# Side-chain swaps in an antibody Fv against a Bacillus ArsR-type protein

Target, an HTH arsR-type domain-containing protein from Bacillus: MNNTQNHQLKISEENIEMLKILAHPSRVRIVLTLLSNKILNVAEMVNILQMPQPTVSQHLSKMKGKILGSDRRGLEVYYYISNPKIPQIIEILASTNK

Starting Fv: VH: EVQLVQSGAEVKKPGSSVKVSCKASGGSIIVDYFSWVRQAPGQGLEWMGGIIPLIRKINYAQKFQGRVTITADESTSTAYMELSSLRSEDTAVYYCARYSYASERGNLVSWGQGTLVTVSS VL: NFMLTQPHSVSESPGKTVTISCTRSSGNIGLRGVYWYQQRPGSAPTTVIYRNTNRPSGVPDRFSGSIDSSSNSASLTISGLKTEDEADYYCQSEGLVNYELVFGGGTKLTVL

Computed backbone of the complex, before any changes:
């Protein structure tokens, strides 16, 4: 088998897991909100999304390390999109001309 | 309310460098996005670059790549922009803009008062 | 990269409504948020709309922002136009990946 052919066609397990995690309405809403706002803590996301805090926190935990990064600053944890593929995927999915 | 105070006007010779400061009052800048924008006389707004200190993300506009350096000092809540190899075309008012994402309601965009940099021989 | 296109000037009478358009050449205009800035002669810009539709505290509610995804454009609407609204207005949007900012060319609003 030609390794070059398999390499060109292969999608990493990490990227497949990222797609599985992204495939949830609430997690897409969180991603869209972070695309617009860059960096938010949990309270800010709860307010913008009108979503219960336990629900927001659960989704953030699932996305951390695959889609989102986080950083603790004092008593607050701030989240941001850390995977550069995510903005590109969202652009494709949100395009009205495609 | 966060306010941005920039360093004073400067007159520079061609080939020199200028470093403009932008001090934020009223809290930590770690989560902010600081953007540097200039406006030549009679012209529109031109983005130069920006920094997000939290994630150490620095981006420069392609036009300024190699001549501009943007930094932030979290301990003093101050952002800096340094432009080197100055030319007469660099004569402009230089603004900092802050996109605050702190929990104090709303993601306000604040502008500094501007810093006039005049490049002449 | 992308461009934002604004009309060079618009004019309207006091008490009327004006709309300033901002069209993005590529990529979805609403994803990163559109900002609108007012600049009076000799002054720094001030923000009148942030993240598509939001007004900062102190901005009158006669200023409103909107997005039209079908035309890939944003609009600033100023109702009840006052002579003090005469200024240059800039839209601003972002690149999706690198947080690059792009400004429109600006629109001079004249209140006649």
């Amino acid at each position: 088998m030609n390794n070059t052919q398999n390499h060109q066609l292969k999608i990493s397990e990490e990227n497949i897991e990222m797609l599985k995690i992204l495939a949830h309405p609430s997690r897409v809403r969180i991603v869209l909100t972070l695309l617009s706002n860059k960096i938010l803590n949990v309270a800010e996301m709860v307010n913008i999304l009108q979503m219960p805090q336990p629900t927001v926190s659960q989704h953030l935990s699932k996305m951390k390390g695959k889609i989102l990064g986080s950083d603790r600053r004092g008593l607050e944890v701030y989240y941001y999109i850390s995977n550069p593929k995510i903005p590109q995927i969202i652009e494709i999915l949100a395009s009205t001309n495609k | 309310e966060v306010q941005l105070v920039q360093s004073g006007a400067e007159v520079k010779k061609p080939g020199s460098s200028v470093k403009v400061s932008c001090k934020a009052s009223g809290g930590s800048i770690i989560v902010d996005y600081f953007s540097w924008v200039r406006q030549a006389p009679g012209q529109g707004l031109e983005w130069m670059g920006g920094i997000i200190p939290l994630i150490r993300k620095i981006n420069y506009a392609q036009k300024f790549q190699g001549r501009v350096t943007i930094t932030a000092d979290e301990s003093t809540s101050t952002a800096y922009m340094e432009l080197s190899s100055l030319r007469s075309e660099d004569t402009a008012v230089y603004y900092c803009a802050r996109y605050s994402y702190a929990s104090e309601r709303g993601n306000l965009v604040s502008w500094g008062q501007g810093t006039l940099v005049t490049v002449s021989s | 990269n992308f461009m934002l296109t604004q009309p060079h000037s618009v004019s309207e009478s006091p008490g009327k409504t004006v709309t300033i358009s901002c069209t993005r050449s590529s990529g979805n205009i609403g994803l990163r948020g559109v900002y609108w800035y007012q600049q009076r002669p000799g002054s720094a810009p001030t923000t009148v709309i942030y993240r598509n539709t939001n007004r900062p505290s102190g901005v009158p509610d006669r200023f409103s922002g909107s997005i039209d995804s079908s035309s890939n454009s944003a609009s600033l609407t100023i109702s009840g136009l006052k002579t003090e609204d005469e200024a240059d207005y800039y839209c601003q949007s972002e690149g999706l990946v690198n947080y690059e900012l792009v400004f429109g060319g600006g629109t001079k609003l004249t209140v006649l």

The heavy chain covers the target's strand residues D71, R73, Y78 and Y80, along with loop residue I39. The light chain lies against helical residues L35, P87, Q88, I90 and E91, and both chains reach N37 and K38. Numbering is sequential along each chain. All structures and binding effects here are computed, not measured. Each candidate is compared with the baseline, the best design so far.

## 1. Heavy-chain E104→S + light-chain G27→D

The modelled interface improves, and both swaps enter the baseline. Heavy-chain position 104 makes no lasting contact in either form. Light-chain D27 rests against target E91, which glycine only grazes, but brings two negative charges together. Heavy-chain N107 also loses its hydrogen bond to target N37. These contacts do not explain the gain, and neither swap can be credited alone.

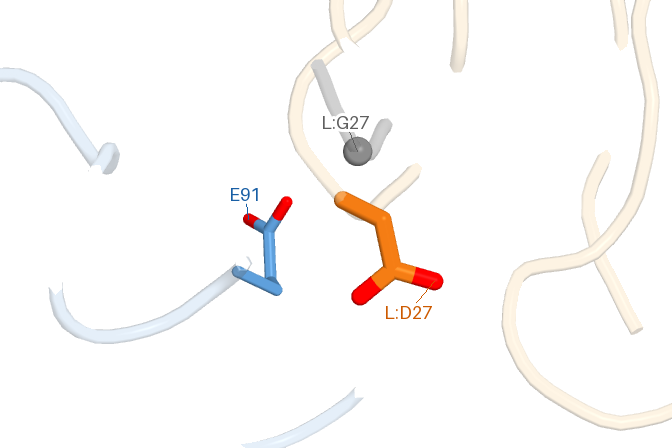
Light-chain G27→D beside target E91, with the old residue gray, the new one orange and the target blue. Dashes in these pictures mark polar contacts in a single prediction; the text follows the consensus of the predictions, so the two can differ.

## 2. Heavy-chain L54→M

This swap is predicted to be tolerated, without benefit, so L54 stays. Both side chains lie against target I39, D71, R73 and Y78, suggesting that either similarly sized hydrophobic residue can fill this space.

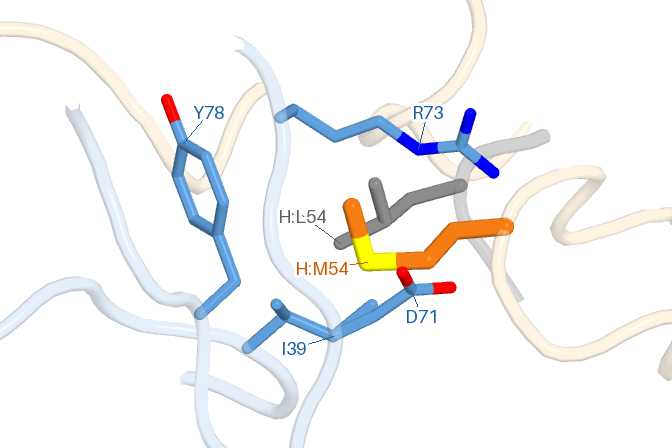
Heavy-chain L54→M among target I39, D71, R73 and Y78.

## 3. Heavy-chain I30→V + light-chain D27→G

The candidate scores about level with the baseline and is not kept. Valine preserves the contact with target R73, while glycine gives up most of the contact with target E91. D27 may therefore be dispensable, although the two swaps could offset each other.

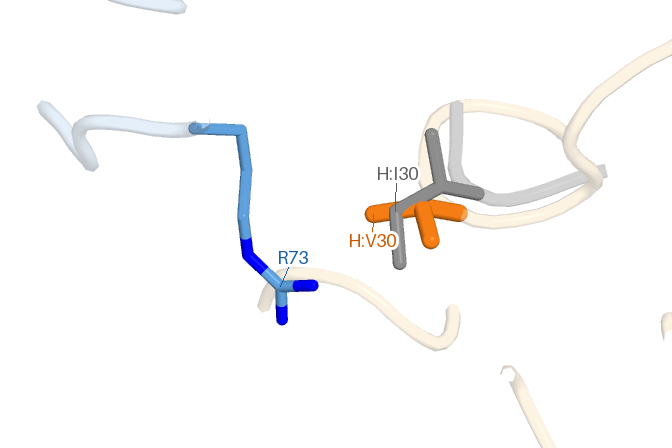
Heavy-chain I30→V next to target R73.

## 4. Light-chain L31→N

The swap is predicted to be damaging, and L31 remains. Leucine sits against target L35, I90 and E91, a largely hydrophobic patch between helices. The asparagine variant cannot be placed reliably, so its contacts are unknown, but a polar amide plausibly suits this patch poorly.

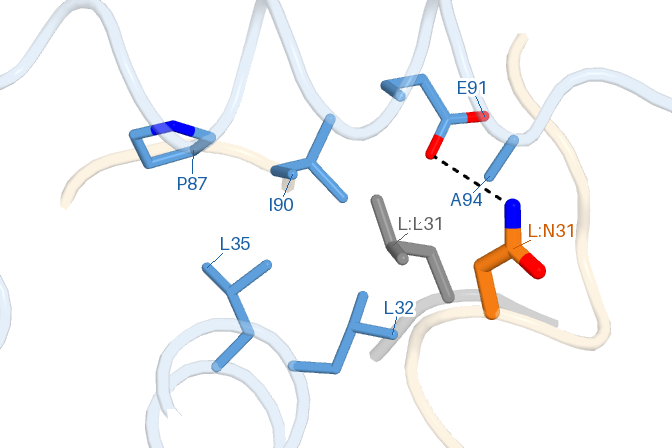
Light-chain L31→N with target L32, L35, P87, I90, E91 and A94.

## 5. Light-chain N28→S

Serine outperforms asparagine in silico and joins the baseline. The backbone hydrogen bond to target E91 persists, and the side chain now bonds to E91 as well. The short hydroxyl is probably better placed than the amide to meet this glutamate.

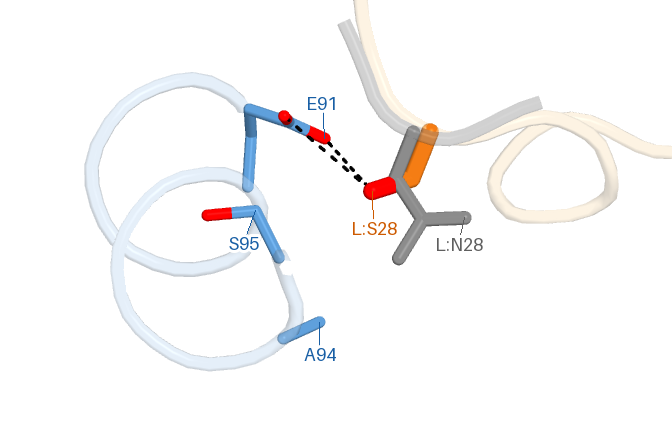
Light-chain N28→S near target E91, A94 and S95.

## 6. Heavy-chain Y101→M

There is no clear predicted gain or loss, and the baseline stands. Tyrosine in this CDR-H3 position contacts target N37 and K38, whereas methionine keeps only K38. Light-chain V97 gains contact with target P84, which may compensate.

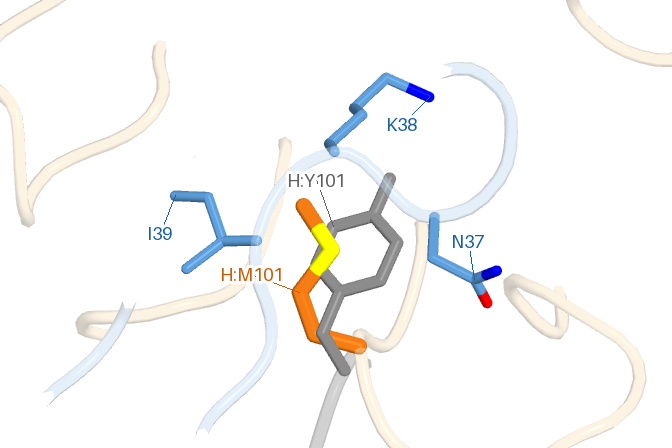
Heavy-chain Y101→M alongside target N37, K38 and I39.

## 7. Light-chain R32→L

Leucine is predicted to be tolerated but does not displace arginine. Both lean on target L35, so this contact seems to need aliphatic carbon more than positive charge. Elsewhere, light-chain D27 gains packing with target E91, and light-chain L96 leaves target P87.

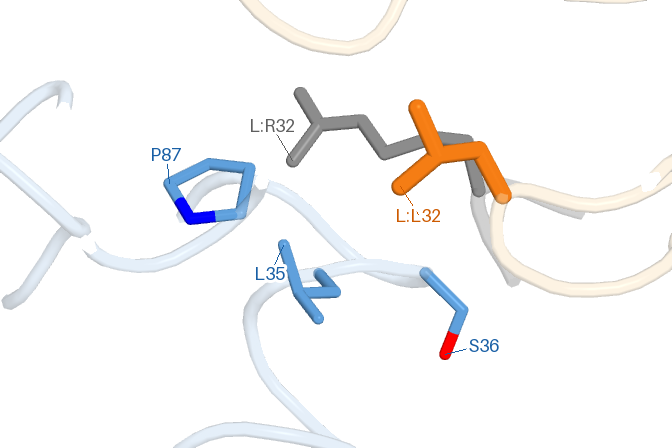
Light-chain R32→L with target L35, S36 and P87.

## 8. Heavy-chain Y101→F

The modelled interface holds steady, and Y101 is retained. Phenylalanine meets target N37 and K38 just as tyrosine does, implying that the hydroxyl adds little in this baseline.

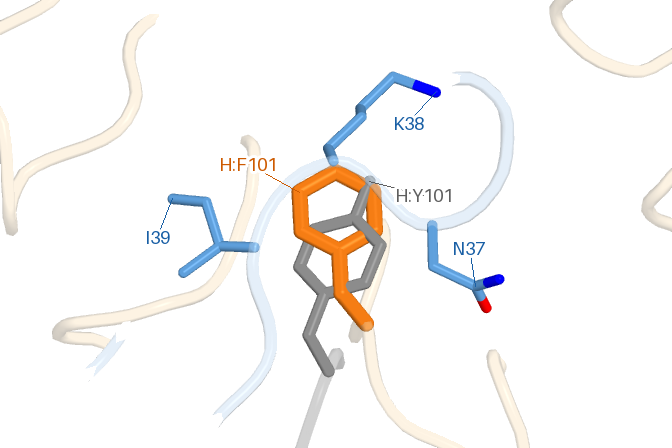
Heavy-chain Y101→F beside target N37, K38 and I39.

## 9. Light-chain R32→V

This candidate roughly matches the baseline in silico and is set aside. The shorter valine only brushes target L35 and S36, while light-chain V97 picks up target P84. Arginine's closer packing against L35 thus appears nonessential.

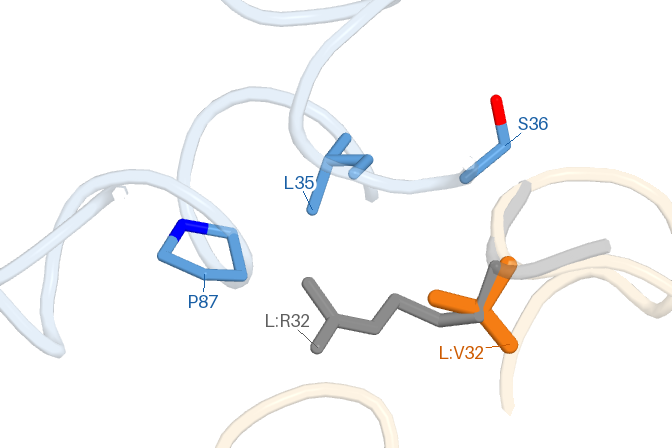
Light-chain R32→V near target L35, S36 and P87.

## 10. Light-chain L96→V

The result is a predicted loss, so L96 stays. Valine in this CDR-L3 position keeps leucine's contacts with target P87, Q88 and E91, but light-chain L31 loses target L35. The shorter, beta-branched side chain may alter how the neighbouring loop sits.

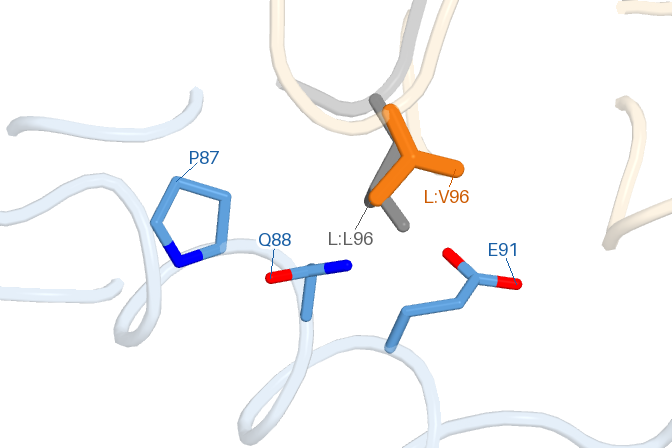
Light-chain L96→V against target P87, Q88 and E91.

## 11. Heavy-chain V31→R

Arginine is predicted to be advantageous and is carried forward. Valine contacts only target Y78. Arginine keeps that contact, donates a hydrogen bond to the backbone of target I39 and forms a salt bridge with target E44. Its length and charge probably let CDR-H1 use polar partners beyond valine's reach. Heavy-chain Y101 also trades target K38 for L40, E44 and I48, which may contribute.

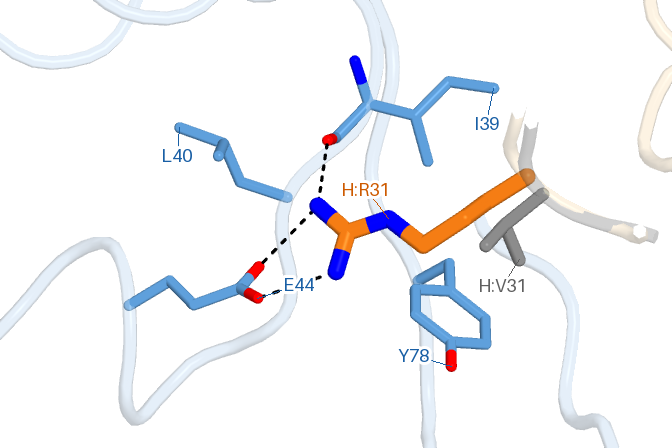
Heavy-chain V31→R among target I39, L40, E44 and Y78.

## 12. Light-chain L96→V

On the baseline carrying heavy-chain R31, valine again scores below leucine and is dropped. Its contacts with target P87, Q88 and E91 persist, but heavy-chain Y101 returns to target K38, leaving L40, E44 and I48. As before, the cost may be indirect, although different contacts give way.

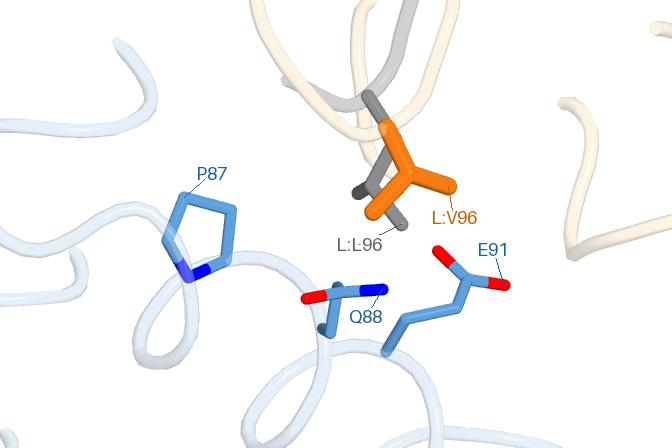
Light-chain L96→V beside target P87, Q88 and E91.

## 13. Light-chain R32→D

The modelled interface deteriorates sharply, and R32 is kept. Aspartate leaves target L35 and only grazes K38, and the Fv shifts. Light-chain L31 loses target I90, while heavy-chain L54 and Y101 lose target D71 and I48, respectively. New contacts, including a salt bridge from heavy-chain R56 to target D71, do not compensate. Since leucine and valine are tolerated here, the likely problem is a short, negatively charged side chain beside hydrophobic L35.

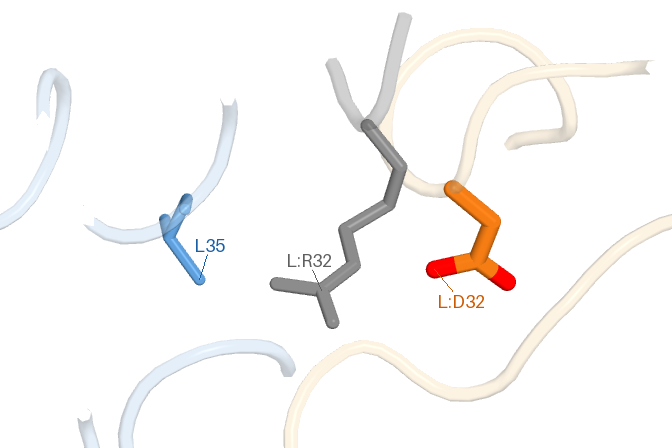
Light-chain R32→D with target L35.

## 14. Heavy-chain L54→G

Glycine underperforms in silico, leaving the baseline unchanged. Leucine's packing with target I39, D71, R73 and Y78 and its backbone hydrogen bond to R73 dwindle to glancing contact with D71 and R73. Heavy-chain R31 also loses its bond to the target I39 backbone. Given that methionine is tolerated, this CDR-H2 position appears to need hydrophobic bulk.

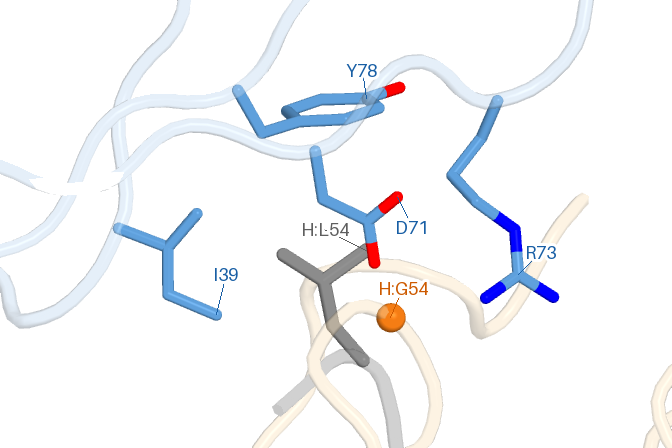
Heavy-chain L54→G amid target I39, D71, R73 and Y78.

## 15. Heavy-chain R31→P + light-chain L96→V

Together these swaps give a large predicted loss, and neither is adopted. Proline has no stable target contact, forfeiting arginine's links to I39, E44 and Y78. Valine keeps target P87 and E91 but loses Q88, and light-chain V97 loses target P84. Because L96→V alone costs less on this baseline, proline probably adds to the damage.

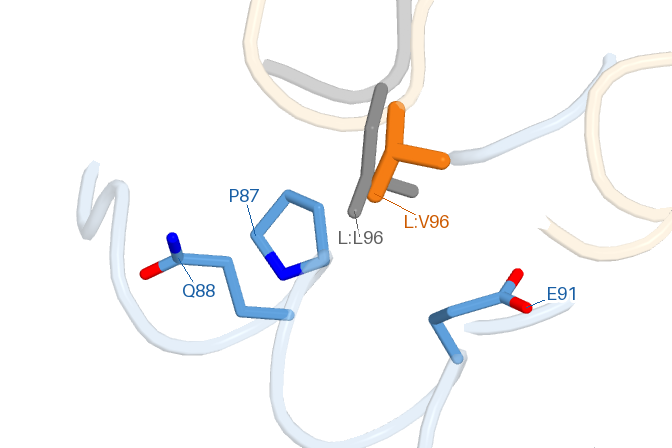
Light-chain L96→V near target P87, Q88 and E91.

## 16. Light-chain S28→N

This reversion scores below the baseline, so S28 remains. Asparagine retains the backbone hydrogen bond to target E91 but lacks serine's side-chain bond, supporting the inference from candidate 5 that the hydroxyl matters.

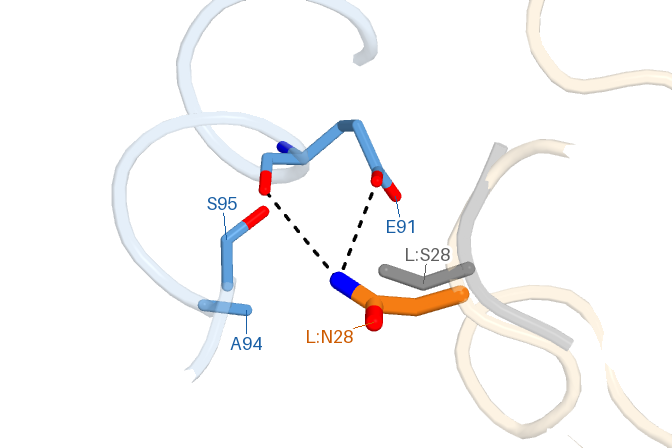
Light-chain S28→N alongside target E91, A94 and S95.

## Final design

The best design is candidate 11: VH: EVQLVQSGAEVKKPGSSVKVSCKASGGSIIRDYFSWVRQAPGQGLEWMGGIIPLIRKINYAQKFQGRVTITADESTSTAYMELSSLRSEDTAVYYCARYSYASSRGNLVSWGQGTLVTVSS VL: NFMLTQPHSVSESPGKTVTISCTRSSDSIGLRGVYWYQQRPGSAPTTVIYRNTNRPSGVPDRFSGSIDSSSNSASLTISGLKTEDEADYYCQSEGLVNYELVFGGGTKLTVL

It carries heavy-chain V31→R + E104→S and light-chain G27→D + N28→S. It scores far above the starting Fv, and its interface is predicted with moderate confidence.

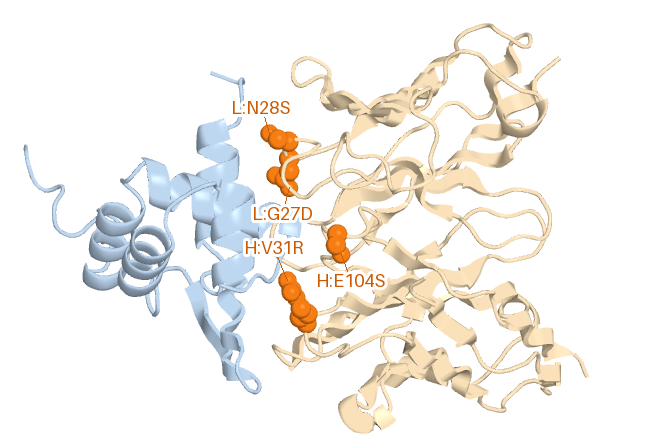
The final complex, with the target pale blue, the Fv pale orange and side chains that differ from the start as orange spheres.

## What this target wants from a binder

On the heavy chain, the predictions favor arginine at 31, reaching target E44 and the I39 backbone, and leucine or methionine at 54, covering target I39, D71, R73 and Y78. Position 101 accepts tyrosine, phenylalanine or methionine, although the alternatives are untested alongside R31.

On the light chain, they favor serine at 28 to hydrogen-bond with target E91, and leucines at 31 and 96 against the helical surface formed by target L35, P87, Q88, I90 and E91. Position 32 accepts arginine, leucine or valine.

The predictions argue most strongly against aspartate at light-chain 32 and against proline at heavy-chain 31 combined with valine at light-chain 96. They also disfavor that valine alone, asparagine at light-chain 28 or 31, and glycine at heavy-chain 54.